The binder covers a patch near the C-terminal end of its target, a sequence from the Malvaceae receptor-like protein kinase At3g47110 that may represent a single domain. The patch consists of a short strand and, beside it, a largely hydrophobic loop and helix. Every structure and outcome here is computed rather than measured, with each mutation's effect inferred from how a structure prediction model rates the interface.

Target sequence: MTLRNLTTDQSTLLEFKDQILDSHNVFASNWSITSSVCHWVGISCSARHGRVSVLDLSHMGLEGTIAPHLGNLSFLVSLNLSGNNFHGYLPKELAKLRRLKLLDQSYNAFDGDIPLWFGALHKIKYLILSNNNFTGTIPLTLANMSNLETLDLGAQFGSRKNSIRDR

Starting binder, a 75-residue minibinder: MSEEEEKEEKMEKAAASLIEKGIKIVQEQGFSFVYRKKPDNVTVTLKRKKGDEEETIILVYDKEKDETSTFSIKQ

Folding the sequences together gives this model.
């Protein structure tokens, strides 16, 4: 039986950290097993569940990829990694974040197709992916996300000719 | 069902319709896509560049009027 507590969140976040180059040392040394994960830089916990509910490392000059393990933060409500140099694909395991209301990955270097699995994020209100390198079509299934308040797919920089290019 | 609940249901259906319509328009190269839902309306804003011109298409649903409008702006 897996642990369903803050220890699972801690090990998840350490796996996430291992995929990141923090050249300016703005968060990584703070994320120590000797301190409460709820007091880590960029982390907030819900009062109701005592679990990680916010991960915000926006505008920190970070580089790397998003570890699939991040999908194990089952109480996450807000994920904001905007304004960094993250690259690669958004891992499909993020579809497991059933409580997620805000996903802001804008101003990074993410690529690949706009994920079909966004439709599994039934609580999402803010989905912000502007200023990345996403390509391909916008999935029609996004129209079924009834809680959306903002969907921002502006400005993609992969091939300027083909920034959203399935014609 | 209250009157406000009926208006919210209509607005949710309109939002889905505007997103679908906007996605179909985006099939053109270079189009950006921004959807926003506000208390009284929803919008889909599409932008593209065509040579030196920028084209903006705005799809708007007005909740109180139960009306959809389309605006096109070239610069």
């Amino acid at each position: 039986m897996t642990l369903r507590n803050l220890t699972t969140d801690q090990s998840t976040l350490l796996e996430f950290k291992d995929q990141i180059l923090d050249s300016h040392n703005v968060f990584a040394s703070n994320w120590s097993i000797t301190s409460s994960v709820c007091h880590w830089v960029g982390i907030s916990c819900s009062a109701r569940h005592g679990r990680v509910s916010v991960l915000d490392l926006s505008h920190m000059g970070l580089e790397g990829t998003i570890a699939p393990h991040l999908g194990n933060l089952s109480f996450l409500v807000s994920l904001n990694l905007s304004g960094n140099n993250f690259h690669g694909y958004l891992p499909k395991e993020l579809a497991k974040l059933r409580r997620l209301k805000l996903l802001d990955q804008s101003y990074n270097a993410f690529d690949g197709d706009i994920p079909l699995w966004f439709g599994a994020l039934h609580k999402i209100k803010y989905l912000i992916l502007s200023n990345n390198n996403f390509t391909g079509t916008i999935p029609l299934t996004l129209a079924n996300m009834s809680n959306l308040e903002t969907l921002d797919l502006g400005a993609q920089f992969g091939s300027r000719k083909n920034s959203i290019r399935d014609r | 069902m209250s009157e406000e609940e009926e208006k919210e249901e209509k607005m949710e259906k309109a939002a889905a319709s505007l997103i679908e319509k906007g996605i179909k328009i985006v099939q053109e190269q270079g189009f950006s896509f921004v959807y926003r839902k506000k208390p009284d309306n929803v919008t889909v804003t599409l932008k593209r560049k065509k040579g030196d011109e920028e084209e903006t298409i705005i799809l708007v649903y007005d909740k109180e009027k139960d009306e959809t409008s389309t605006f096109s702006i070239k610069q």

The binder's first helix lays Ile19 against the target's Ala143, Ile23 against Ile138 and Leu140, and Val26 against Ile138. Its first strand pairs with the target through backbone hydrogen bonds from Phe33 to Leu153, Tyr35 to Leu151 and Lys37 to Glu149. Below, residues numbered above 100 are the target's and the rest are the binder's. Each mutant is made from the current lead and compared with it, beginning with the starting design.

Tyrosine 35 to glutamate, in the strand, is predicted to be strongly deleterious. The tyrosine lies along Leu148 to Leu151 and hydrogen-bonds to the Leu148 backbone, whereas the mutant cannot be placed reliably. A charge probably suits these leucines poorly.

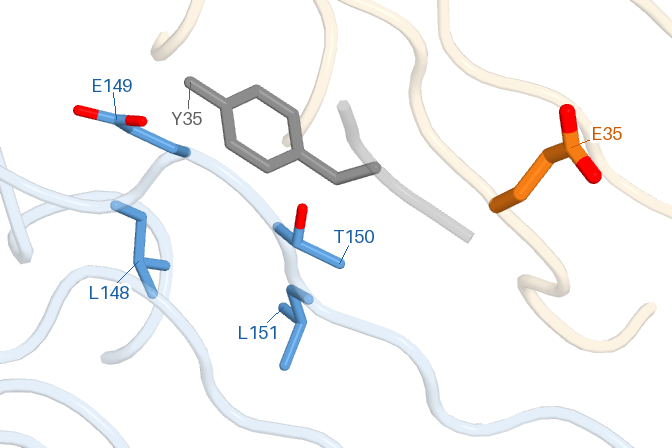
Tyrosine 35 to glutamate, overlaid on the earlier pose beside Leu148 to Leu151, with the old side chain gray, the new one orange and target residues blue. In every panel, a dashed line is a polar contact in that particular model; the text counts only contacts that most of the models share.

Isoleucine 23 to leucine, in the helix, makes the binder more likely to bind, by the model. Leucine keeps Ile138 and Leu140 and also reaches Leu142, perhaps because it branches farther from the backbone. Elsewhere, Ser32 gains contact with Ala155 and Phe33 leaves Ile138. This mutant becomes the current lead.

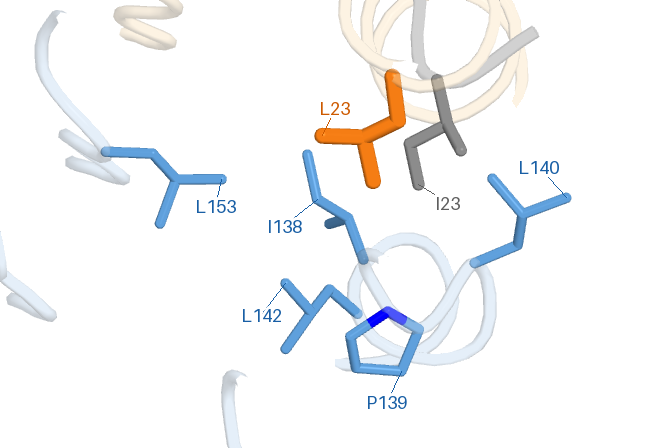
Isoleucine 23 to leucine, with Ile138, Leu140 and Leu142.

Glycine 30 to aspartate, in a loop, with serine 32 to arginine and phenylalanine 33 to glutamine in the strand, is predicted to be highly deleterious. In the lead, Gly30 grazes Phe157 and Gly158, Ser32 meets Gly154 and Ala155, and Phe33 covers Leu151 and Leu153. The model finds no dependable arrangement for the mutant. Losing the ring is a plausible cause, though crowding at 30 or 32 could contribute.

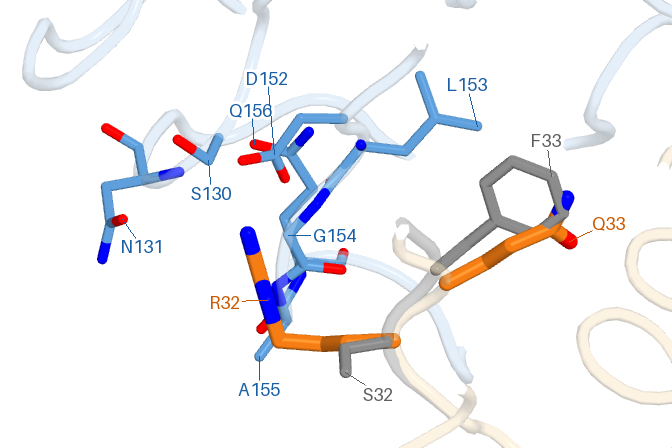
Phenylalanine 33 to glutamine and serine 32 to arginine, overlaid on the earlier pose near Leu153, Gly154 and Ala155.

With glutamate 20 to leucine in the helix and lysine 37 to asparagine in the strand, binding is less likely, by the model. Leu20 settles against Leu140 and Ala143, which glutamate only brushes. Asn37 keeps the backbone bond to Glu149 but loses lysine's packing against it. Giving up a long, positive side chain beside that acid may outweigh the hydrophobic gain.

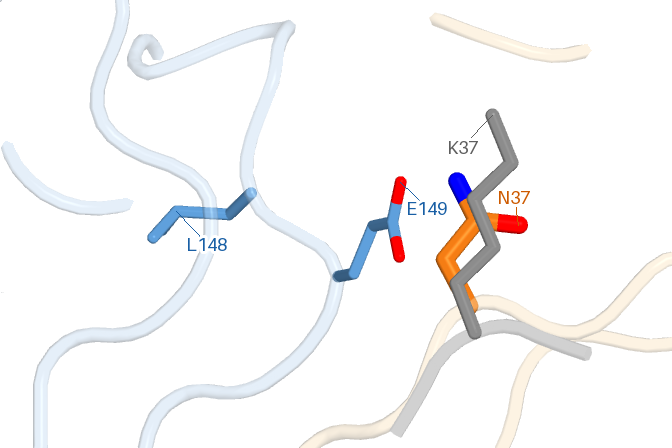
Lysine 37 to asparagine, with Leu148 and Glu149.

Leucine 23 to isoleucine plus lysine 24 to isoleucine, both in the helix, is predicted to be deleterious. Position 23 gives up Leu142, position 24 loses its contact with Leu140, and the binder shifts, parting Ser32 from Ala155. This fits the earlier preference for leucine at 23, leaving the share of position 24 uncertain.

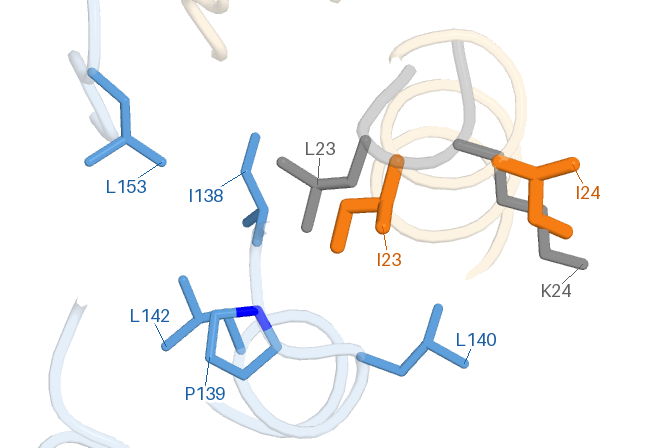
Leucine 23 to isoleucine and lysine 24 to isoleucine, with Ile138, Leu140 and Leu142.

Glutamate 20 to aspartate in the helix and serine 32 to leucine in the strand leave the binder much less likely to bind, by the model. Asp20 only skims Leu140, and Leu32 trades serine's fit against Gly154 and Ala155 for a faint touch on Gly154. The binder moves, pulling Lys24 off Leu140 and Val26 off Ile138. Leucine may be too bulky here, or aspartate may unsettle the helix.

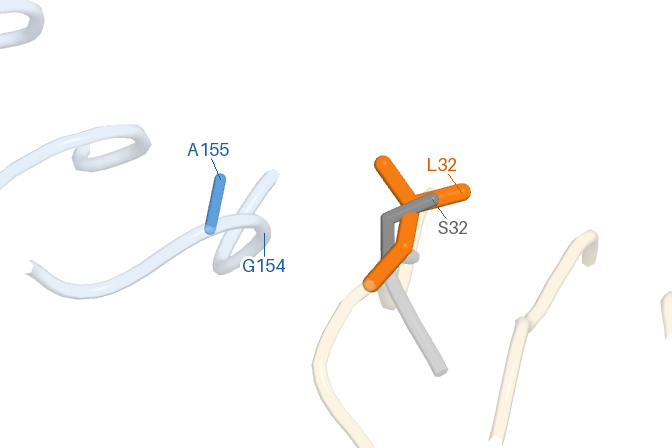
Serine 32 to leucine, with Gly154 and Ala155.

Leucine 23 to phenylalanine and valine 26 to leucine in the helix, with arginine 36 to methionine in the strand, are together predicted to be strongly deleterious. Phe23 keeps Ile138 and Leu140 but misses Leu142, Leu26 still meets Ile138, and position 36 stays marginal beside Glu149 and Thr150. The Lys24 and Ser32 contacts with Leu140 and Ala155 also go, suggesting that the larger side chains disturb how the helix sits.

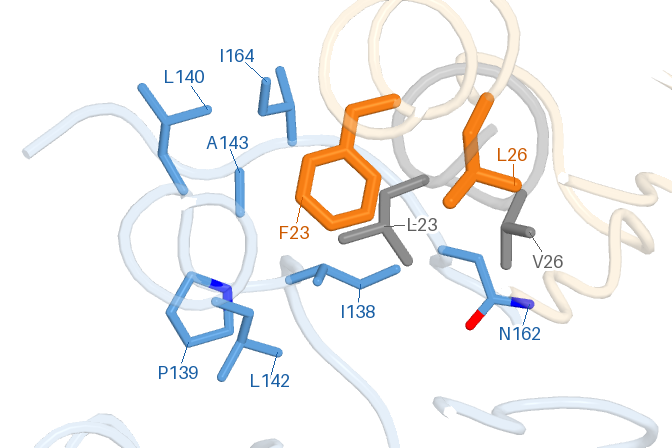
Leucine 23 to phenylalanine and valine 26 to leucine, with Ile138, Leu140 and Leu142.

Valine 26 to tryptophan in the helix, with phenylalanine 33 to serine and lysine 37 to leucine in the strand, makes binding far less likely, by the model. The original residues rest against Ile138, the Leu151 and Leu153 pair, and Glu149, respectively. No trustworthy complex emerges for the mutant, and added bulk, a missing ring or a lost charge could each be responsible.

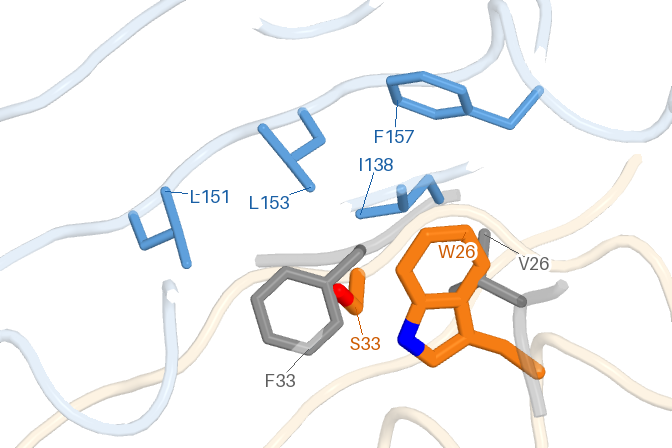
Valine 26 to tryptophan and phenylalanine 33 to serine, overlaid on the earlier pose near Ile138, Leu151 and Leu153.

For isoleucine 19 to leucine, in the helix, the predicted effect is deleterious. Both side chains contact Ala143, but Ser32 loses Ala155 and Lys37 loses its packing with Glu149. The altered shape may slightly displace the strand.

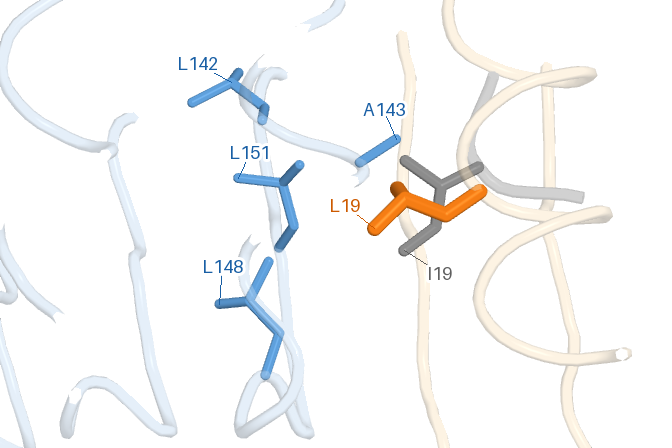
Isoleucine 19 to leucine, with Leu142, Ala143, Leu148 and Leu151.

Glutamate 28 to serine, in the helix, is predicted to be neutral. Neither residue makes lasting contact with the target, which probably explains the tolerance. The current lead keeps glutamate.

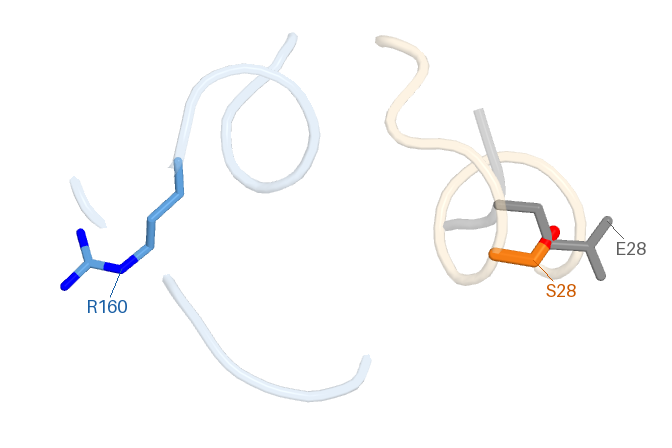
Glutamate 28 to serine, with Arg160.

Glutamate 28 to isoleucine in the helix, with serine 32 to alanine and tyrosine 35 to arginine in the strand, is much less likely to bind, by the model. Glu28 lies off the interface, while Ser32 meets Gly154 and Ala155 and Tyr35 spans Leu148 to Leu151. The mutant's placement is unresolved. Given the glutamate result at 35, another charge there is the likeliest cause, though it is not isolated.

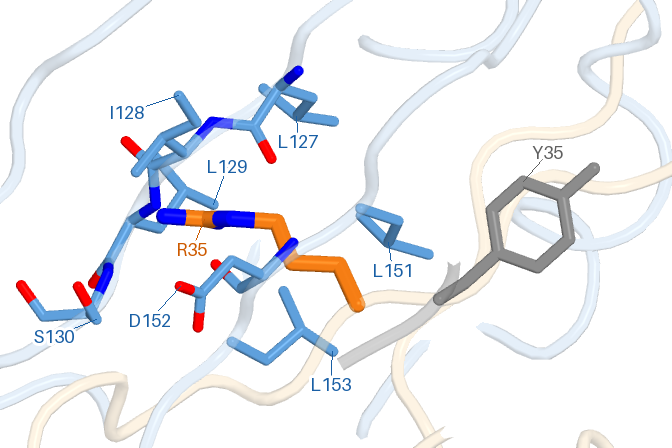
Tyrosine 35 to arginine, overlaid on the earlier pose near Leu127, Leu129 and Leu151.

Glutamine 27 to tyrosine, in the helix, is predicted to be severely deleterious. Glutamine hydrogen-bonds to the Ile138 backbone, whereas tyrosine leans on Thr137 without that bond. Lys24 also leaves Leu140 and Ser32 leaves Ala155. The site appears to favor an amide that can satisfy the target's backbone.

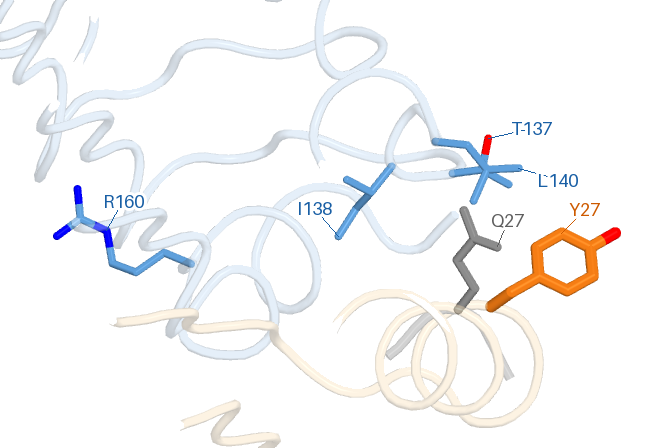
Glutamine 27 to tyrosine, with Thr137, Ile138 and Leu140.

Isoleucine 19 to valine, in the helix, makes the binder far less likely to bind, by the model. Valine still meets Ala143, so the contacts do not explain the drop. With leucine also disfavored, both the length and branching of isoleucine may matter.

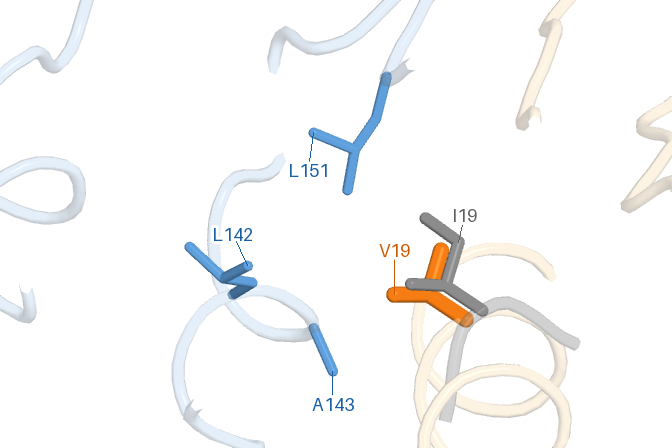
Isoleucine 19 to valine, with Leu142, Ala143 and Leu151.

Combining valine 26 to phenylalanine in the helix, glycine 30 to methionine in the loop and valine 34 to lysine in the strand is predicted to be highly deleterious. Phe26 adds Leu153 to its Ile138 contact, and Lys34 forms a salt bridge with Asp152, which valine only grazes. Met30 loses glycine's light touch on Phe157 and Gly158. These mostly added contacts leave the result unexplained, although the loop may need glycine's flexibility.

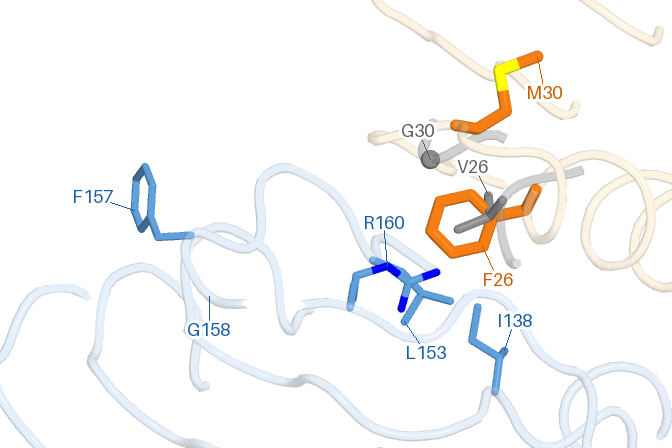
Valine 26 to phenylalanine and glycine 30 to methionine, with Ile138, Leu153, Phe157 and Gly158.

Glutamate 12 to glutamine and glutamate 20 to leucine in the helix, with arginine 36 to lysine in the strand, are predicted to be beneficial. Gln12 comes within reach of Ser146, Leu20 turns a glancing contact with Leu140 into close packing, and Lys36 remains peripheral. Phe33 gains a backbone bond to Gly154. Leucine suits its hydrophobic neighbor, but it also appears in the deleterious Asn37 mutant, so the credit stays with the combination. All three mutations enter the current lead.

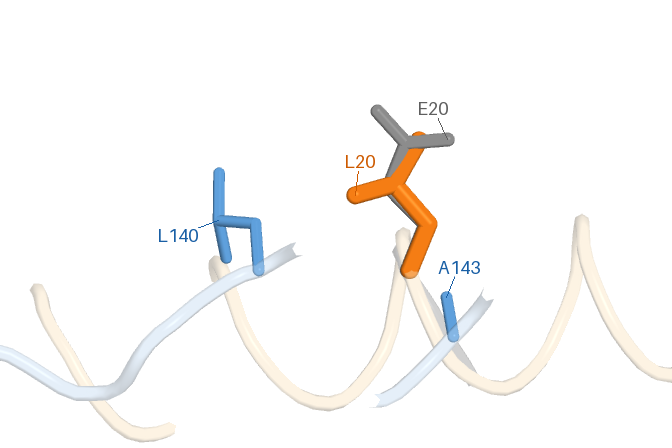
Glutamate 20 to leucine, with Leu140 and Ala143.

Leucine 23 to phenylalanine in the helix, with valine 34 to tyrosine and tyrosine 35 to glutamate in the strand, makes binding much less likely, by the model. In the lead, these positions meet Ile138 and Leu140, Asp152, and Leu148 to Leu151, respectively. The mutant has no reliable binding geometry. Glu35 does the same on its own, so little can be learned about the other mutations.

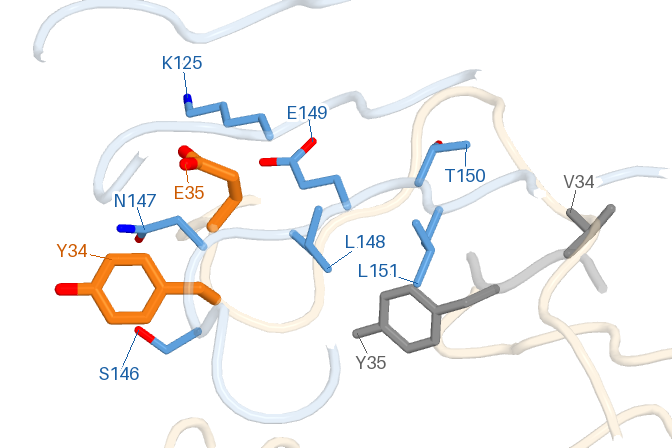
Tyrosine 35 to glutamate and valine 34 to tyrosine, overlaid on the earlier pose near Leu148 to Leu151.

Glutamine 27 to asparagine in the helix, paired with tyrosine 35 to phenylalanine in the strand, is more likely to bind, by the model. The shorter amide keeps the bond to the Ile138 backbone and adds packing against Thr137 and Ile138. Phe35 retains tyrosine's contacts, suggesting that the hydroxyl is dispensable. The gain comes despite Ser32 losing Ala155, Phe33 its Gly154 bond and Val34 its contact with Asp152. Both mutations join the current lead.

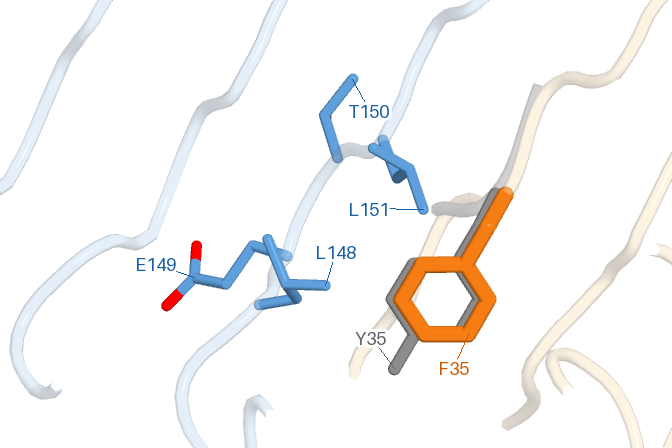
Tyrosine 35 to phenylalanine, with Leu148 to Leu151.

Phenylalanine 33 to leucine with phenylalanine 35 to leucine, both in the strand, is predicted to be deleterious. The backbone pairing survives, but Leu33 no longer packs against Leu153, and Leu35 loses Glu149 and Thr150. Leu23 also leaves Ile138. New contacts from Lys36 to Thr150 and from Lys37 to the Ser146 backbone apparently cannot make up for the rings' broader coverage.

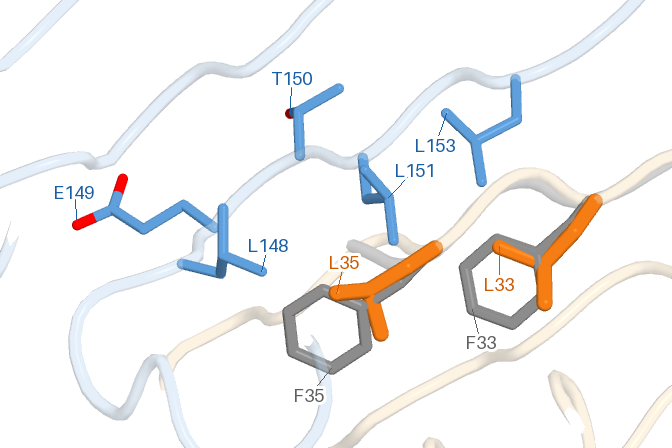
Phenylalanine 33 to leucine and phenylalanine 35 to leucine, with Leu148 to Leu151 and Leu153.

The best design overall carries Gln12, Leu20, Leu23, Asn27, Phe35 and Lys36. By the model, it is far more likely to bind than the starting design, and its interface is confidently predicted.

Final sequence: MSEEEEKEEKMQKAAASLILKGLKIVNEQGFSFVFKKKPDNVTVTLKRKKGDEEETIILVYDKEKDETSTFSIKQ

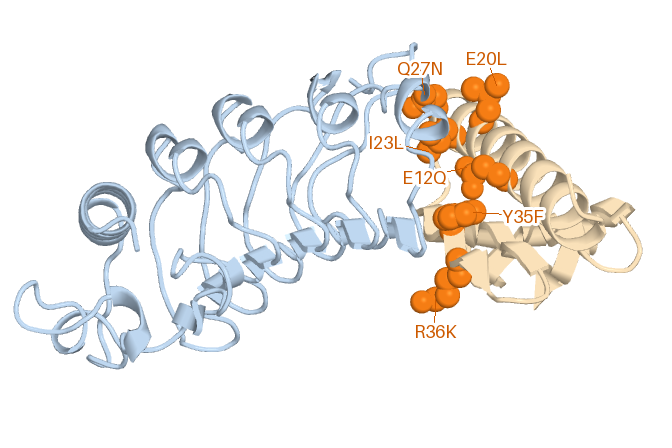
The whole final complex, with the target pale blue, the binder pale orange and side chains that differ from the start as orange spheres.

Against this target, the predictions favor a strand paired to Glu149, Leu151 and Leu153, with aromatic rings at binder positions 33 and 35 covering the target's leucines. Lys37 beside Glu149 and a small Ser32 beside Gly154 also look worth keeping, though neither is tested alone. On the helix, they favor closely fitted aliphatic side chains: isoleucine at 19 against Ala143, leucine at 23 against Ile138 and Leu140 and, less certainly, leucine at 20 and valine at 26. Position 27 appears to need an amide that bonds to the Ile138 backbone. In the final model, Gln12 adds a hydrogen bond to the Ser146 backbone and Lys24 rests against Leu140.

The predictions disfavor charge at 35, tyrosine at 27 and even conservative changes at 19. Mutants with a polar residue at 33, extra bulk at 23, 26 or 32, or a replacement for Gly30 also fare poorly, although each carries other mutations too.